User: The target is a putative nucleic acid-binding Zn ribbon protein from Leucobacter: MLESVVVDMGWSSELEQARIIEEWPAFVGTATAEHTTVTGIRDGVLEIQCDSTTWATELRRLRAEMLTRLLTEYPDSEIRDLRFRAPGAPSWRHGPRVVPGRGPRDTYG

The starting antibody Fv, with heavy (HC) and light (LC) chains each numbered sequentially, is: VH: QVQLVQSGAEVKKPGASVKVSCKAFGYTFTKSASHWVRQAPGQGLEWVGWIRPDSGKTNYAQKFQGRVTMTRDTSISTAYMELSRLRSDDTAVYYCARPPEGSIFPAIWGQGTMVTVSS VL: DIQMTQSPSSVSASVGDRVTIACRASESTSVLINWYQQRPGKAPQLLIYAVSTLQSGVPSRFSGSGSGTDFTLTINSLQPEDFATYYCQQYLSKLYTFGGGTKLEIK

All structures and binding effects here are computed predictions, not laboratory measurements.

Would a mutant with HC K57L and LC L32V be preferred over the starting design?

Model: No, the start is predicted to bind better and remains the working design. There, HC Lys57 forms a salt bridge with target Asp76, and LC Leu32 rests against target Leu67. The mutations remove that charge and shorten the leucine, but the mutant cannot be placed reliably, and neither change can be blamed alone.

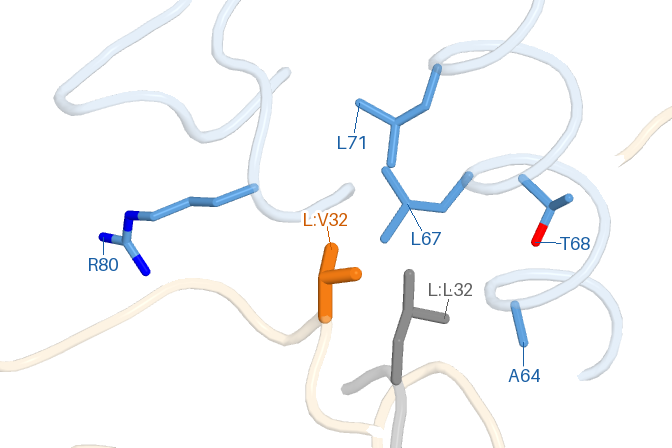
LC L32V near target Ala64, Leu67 and Leu71, with the old side chain gray, the new one orange and target residues blue. Throughout, dashed lines are the polar contacts of just the one model drawn; the description keeps to bonds found in a majority of the models.

User: How does HC S103N with LC L92Y rate: better, worse or tied?

Model: Better in the prediction, so both mutations join the working design. HC Asn103 only grazes target Thr68 and Thr72, as serine does. LC Tyr92 replaces leucine against target Arg80, where an aromatic ring may suit the flat, charged guanidinium group, though its contribution is not isolated. Elsewhere, HC Lys31 gains contact with target Pro75, and HC Phe105 with target Thr68.

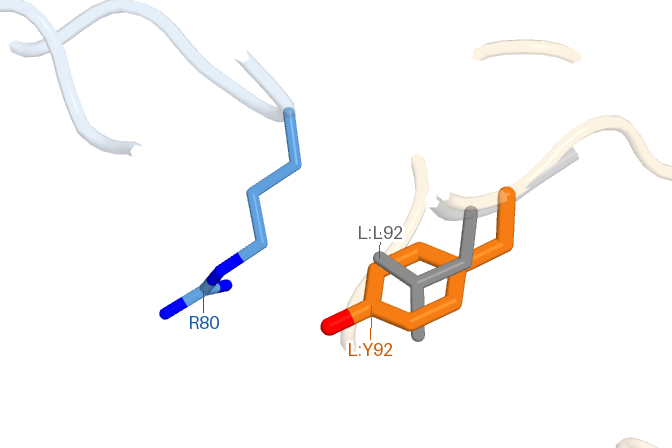
LC L92Y beside target Arg80.

User: What happens to binding with LC S93D?

Model: Predicted binding increases, and the mutation is kept. Serine has no consistent partner, whereas LC Asp93 lies against target Arg80. It also comes near the like-charged target Glu78, but the arginine contact apparently outweighs that repulsion.

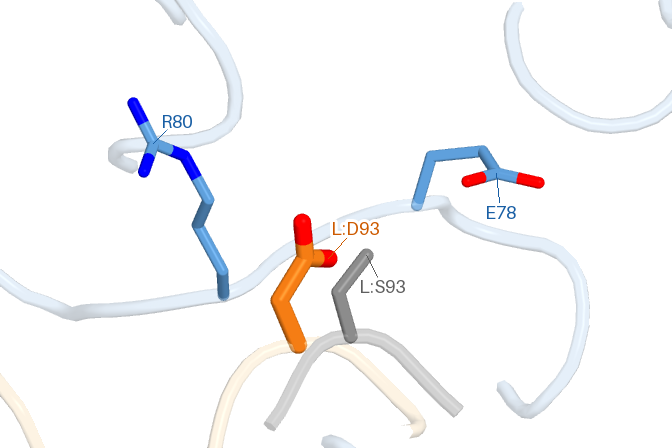
LC S93D with target Glu78 and Arg80.

User: Suppose LC K94H is present. Is this a poorer binder?

Model: Yes, it is modelled as poorer, so LC Lys94 stays. Lysine forms a salt bridge with target Glu78, while histidine only brushes that residue and target Pro75. Shorter and mostly uncharged, histidine probably cannot replace the ion pair.

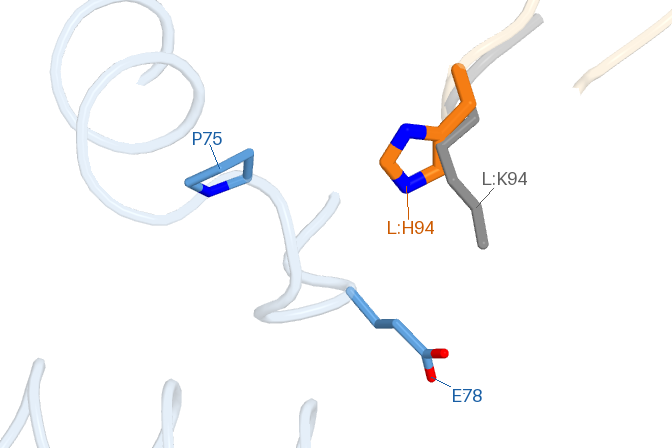
LC K94H near target Pro75 and Glu78.

User: Do HC G102Y and HC N103Y together hurt binding?

Model: Yes, predicted binding suffers badly, and both are dropped. In the working design these CDR-H3 residues skim the target helix, HC Gly102 at Thr72 and HC Asn103 at Thr68 and Thr72. The mutant has no dependable docking, perhaps because adjacent bulky rings crowd the helix or reshape the loop.

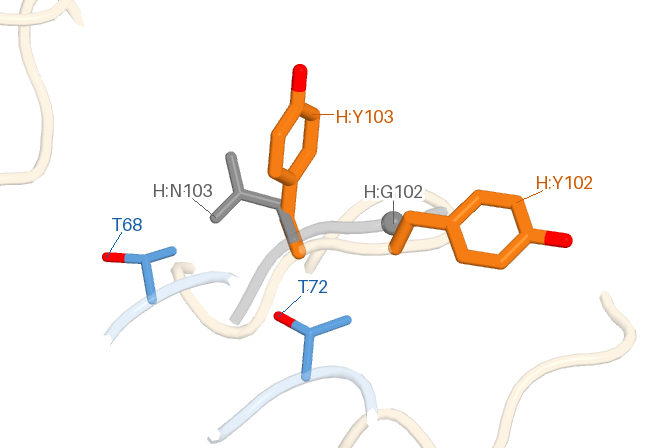
HC G102Y and N103Y with target Thr68 and Thr72.

User: Would HC I104A with LC S30H be preferred over the working design?

Model: No, the working design is expected to bind far better. HC Ile104 sits against target Leu71 and Thr72, while LC Ser30 has no stable contact. Losing the isoleucine's nonpolar bulk is a plausible cause, but the mutations come together and the mutant's placement is uncertain.

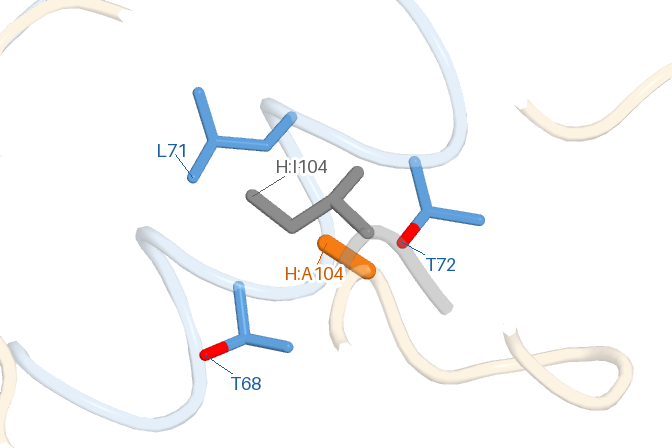
HC I104A facing target Thr68, Leu71 and Thr72.

User: Is HC R52N better, worse or a tie?

Model: Worse, by prediction. HC Arg52 lies against target Pro75 and pairs with the charge of target Asp76. Asparagine offers just a hydrogen bond to that aspartate, and the salt bridge from HC Lys57 disappears too. This acidic loop seems to favor a long, positive partner, so arginine stays.

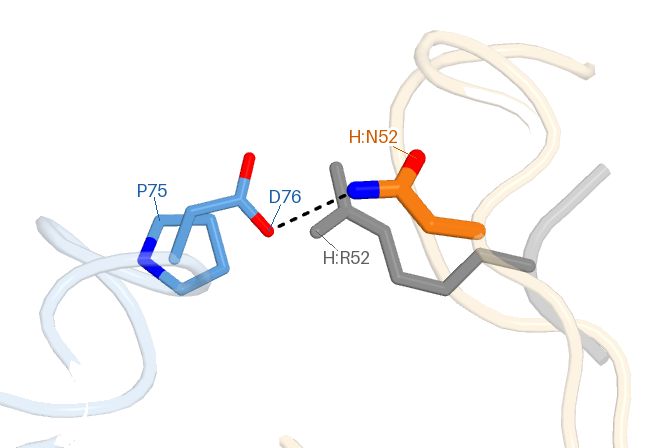
HC R52N beside target Pro75 and Asp76.

User: If HC G102L goes in, what happens to binding?

Model: Computed binding stays about the same, so the working design keeps glycine. Either residue makes only glancing contact with target Thr72. A larger side chain appears to be tolerated here without adding useful packing.

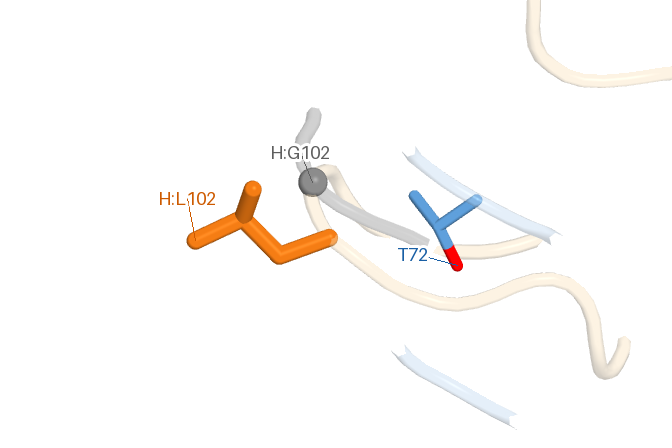
HC G102L near target Thr72.

User: Would HC I104E make this a poorer binder?

Model: Yes, a far poorer one in the prediction, and it is set aside. Isoleucine covers target Leu71 and Thr72, whereas the glutamate mutant finds no convincing binding position. Burying a charge against that largely nonpolar patch is probably costly.

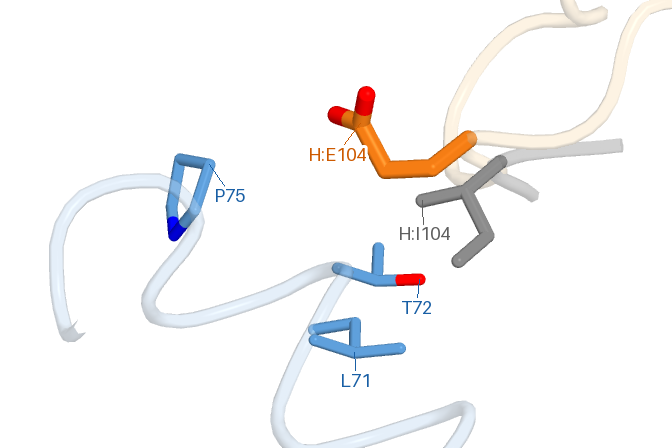
HC I104E with target Leu71, Thr72 and Pro75.

User: Does combining HC R52W with LC Y91L hurt?

Model: Yes, modelled binding falls sharply, so neither is kept. Tryptophan cannot reproduce the salt bridge from HC Arg52 to target Asp76, and leucine lacks the ring that LC Tyr91 sets against target Leu71. Either loss could matter, and there is no trustworthy mutant complex to inspect.

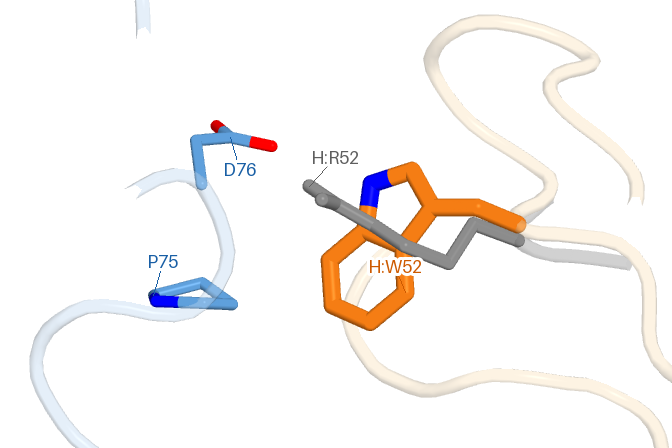
HC R52W overlaid on the earlier design's pose, with target Pro75 and Asp76.

User: Would the LC T29V mutant be preferred for engaging the target?

Model: No, predictions strongly favor the working design. LC Thr29 has no lasting target contact, so contacts do not explain why the mutant fails to dock reliably. Valine swaps a hydroxyl for a methyl, and that hydroxyl might help shape CDR-L1.

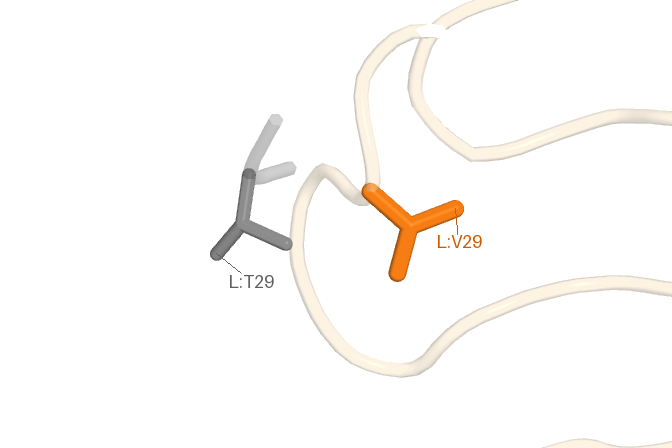
LC T29V overlaid on the earlier design's pose, with no target residue close enough to draw.

User: Better, worse or tied for LC V31Q plus LC L32V?

Model: Better, as computed, and both enter the working design. LC Gln31 retains the backbone hydrogen bond to target Arg63, while LC Val32 keeps contact with target Ala64 but no longer reaches Leu67. Elsewhere, LC Tyr49 meets target Thr68, HC Lys31 takes over from HC Lys57 in pairing with target Asp76, and HC Arg52 loses its packing against target Pro75. The benefit may lie in this rearrangement. LC L32V also appears in the unfavorable first mutant, so it cannot be called helpful on its own.

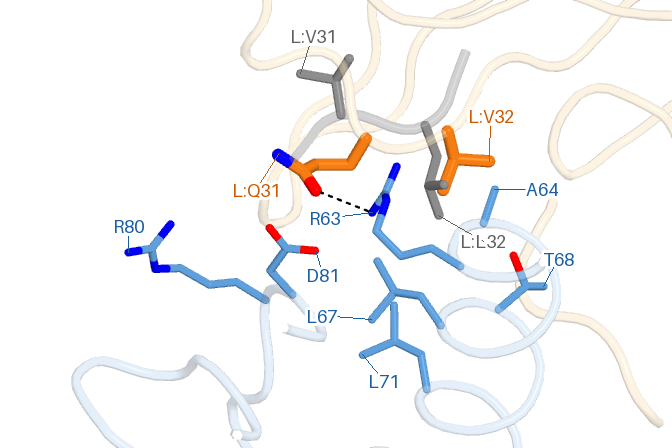
LC V31Q and L32V near target Arg63, Ala64, Leu67 and Thr68.

User: What happens on introducing LC V32L and LC T53S?

Model: Predicted binding decreases, so the working design stands. LC Leu32 regains target Leu67, and LC Ser53 hydrogen-bonds to target Glu65, which threonine hardly reaches. HC Arg52 and Lys57 recover their earlier contacts, and HC Gly102 gains a backbone hydrogen bond to target Thr72. However, the links from HC Lys31, LC Gln31 and LC Tyr49 to target Asp76, Arg63 and Thr68, respectively, are lost. Those losses may outweigh the gains.

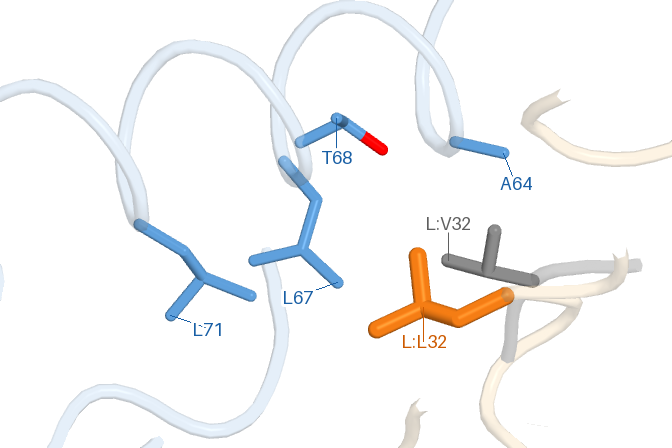
LC V32L with target Ala64, Leu67, Thr68 and Leu71.

User: Suppose LC V32Y and LC Y92D are present. Is the binder poorer?

Model: Yes, it is expected to be much poorer, and both are discarded. LC Val32 fits against target Ala64, and LC Tyr92 now lightly touches target Arg80. The mutant's binding geometry is unresolved. Tyrosine may be too large beside the helix, or another aspartate next to LC Asp93 may concentrate too much negative charge.

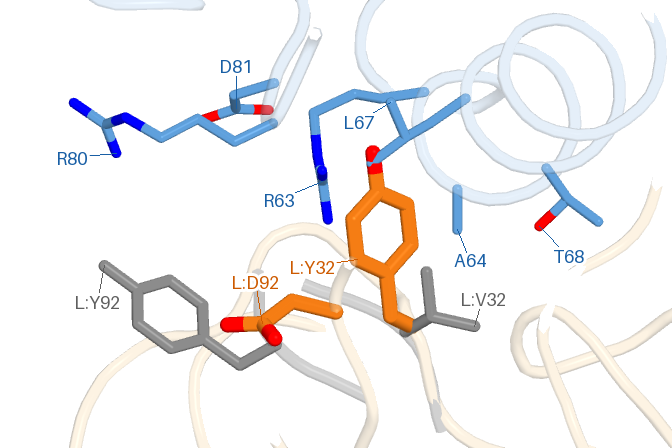
LC V32Y and Y92D overlaid on the earlier design's pose, near target Ala64, Leu67, Arg80 and Asp81.

User: Does LC V51D hurt binding?

Model: No, it is predicted to help, and it is carried forward. Valine scarcely reaches target Ala64, while LC Asp51 settles against it. The nearby positive charge of target Arg63 may also favor aspartate, although no salt bridge appears between them.

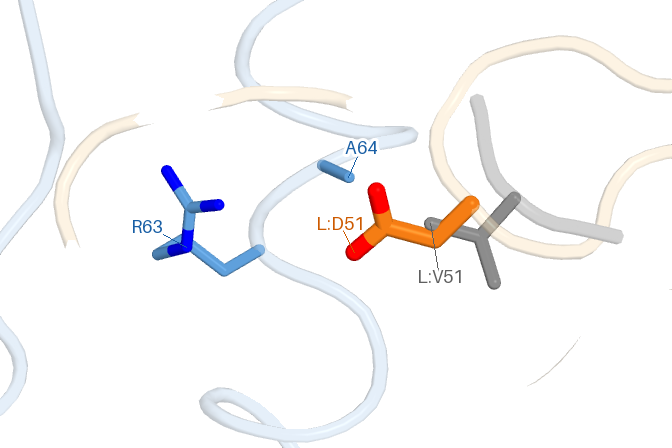
LC V51D beside target Arg63 and Ala64.

User: Would LC A50V be preferred over the working design?

Model: No, the working design binds far better in the prediction. Both side chains touch target Ala64, but with valine the antibody shifts, suggesting too little room. Hydrogen bonds from LC Ser30, LC Gln31 and HC Arg52 to target Asp81, Arg63 and Pro75, respectively, disappear. New contacts, including salt bridges from LC Asp51 to target Arg63 and HC Lys57 to target Asp76, apparently fail to compensate.

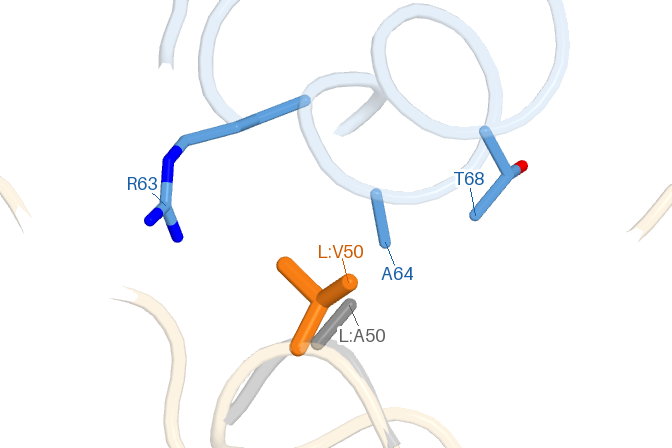
LC A50V with target Arg63, Ala64 and Thr68, the old binder overlaid on the new pose.

User: How does HC F105L rate: better, worse or tied?

Model: Far worse, as modelled, so HC Phe105 stays. Its ring leans on target Thr68, whereas leucine makes no sustained target contact. LC Ala50 gains contact with target Glu65, but that seems a poor substitute for the ring's reach and broad surface.

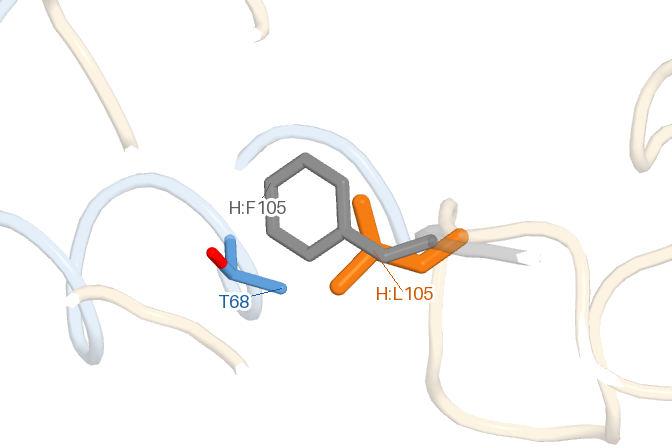
HC F105L near target Thr68.

User: Which design is best overall?

Model: The working design carrying HC S103N and LC V31Q, L32V, V51D, L92Y and S93D. It is predicted to bind far better than the start, with a confidently modelled interface.

Its sequence is: VH: QVQLVQSGAEVKKPGASVKVSCKAFGYTFTKSASHWVRQAPGQGLEWVGWIRPDSGKTNYAQKFQGRVTMTRDTSISTAYMELSRLRSDDTAVYYCARPPEGNIFPAIWGQGTMVTVSS VL: DIQMTQSPSSVSASVGDRVTIACRASESTSQVINWYQQRPGKAPQLLIYADSTLQSGVPSRFSGSGSGTDFTLTINSLQPEDFATYYCQQYYDKLYTFGGGTKLEIK

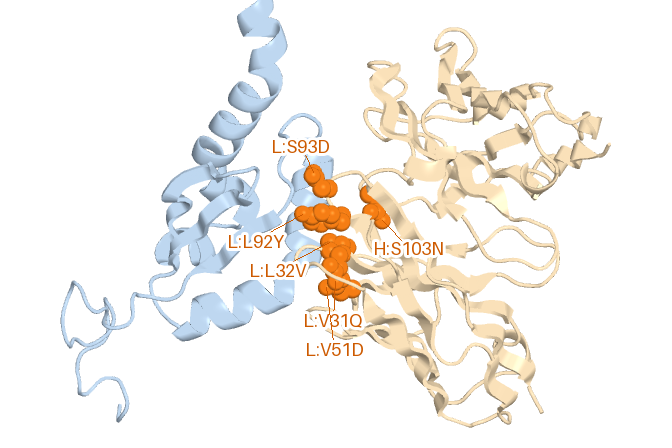
The final complex, with the target pale blue, the binder pale orange and side chains that differ from the start as orange spheres.

User: What does this target want from a binder?

Model: Along the target helix, the predictions favor nonpolar and aromatic side chains: HC Ile104 against Leu71 and Thr72, LC Tyr91 against Leu71, and HC Phe105 and LC Tyr49 against Thr68. Around target Ala64 they favor compact residues, namely LC Ala50, Val32 and Asp51, with LC Gln31 making a backbone hydrogen bond to target Arg63.

Around the target loop, they favor complementary charges and polar contacts. HC Arg52 and Lys31 pair with target Asp76, LC Lys94 pairs with target Glu78, LC Tyr92 and Asp93 meet target Arg80, and LC Ser30 hydrogen-bonds to target Asp81.

Single mutations argue against a negative charge at HC 104, losing the ring at HC 105, extra bulk at LC 50, removing the positive charge at HC 52 or LC 94, and valine at LC 29. Paired mutations suggest, less directly, avoiding tyrosines at HC 102 and 103 or at LC 32.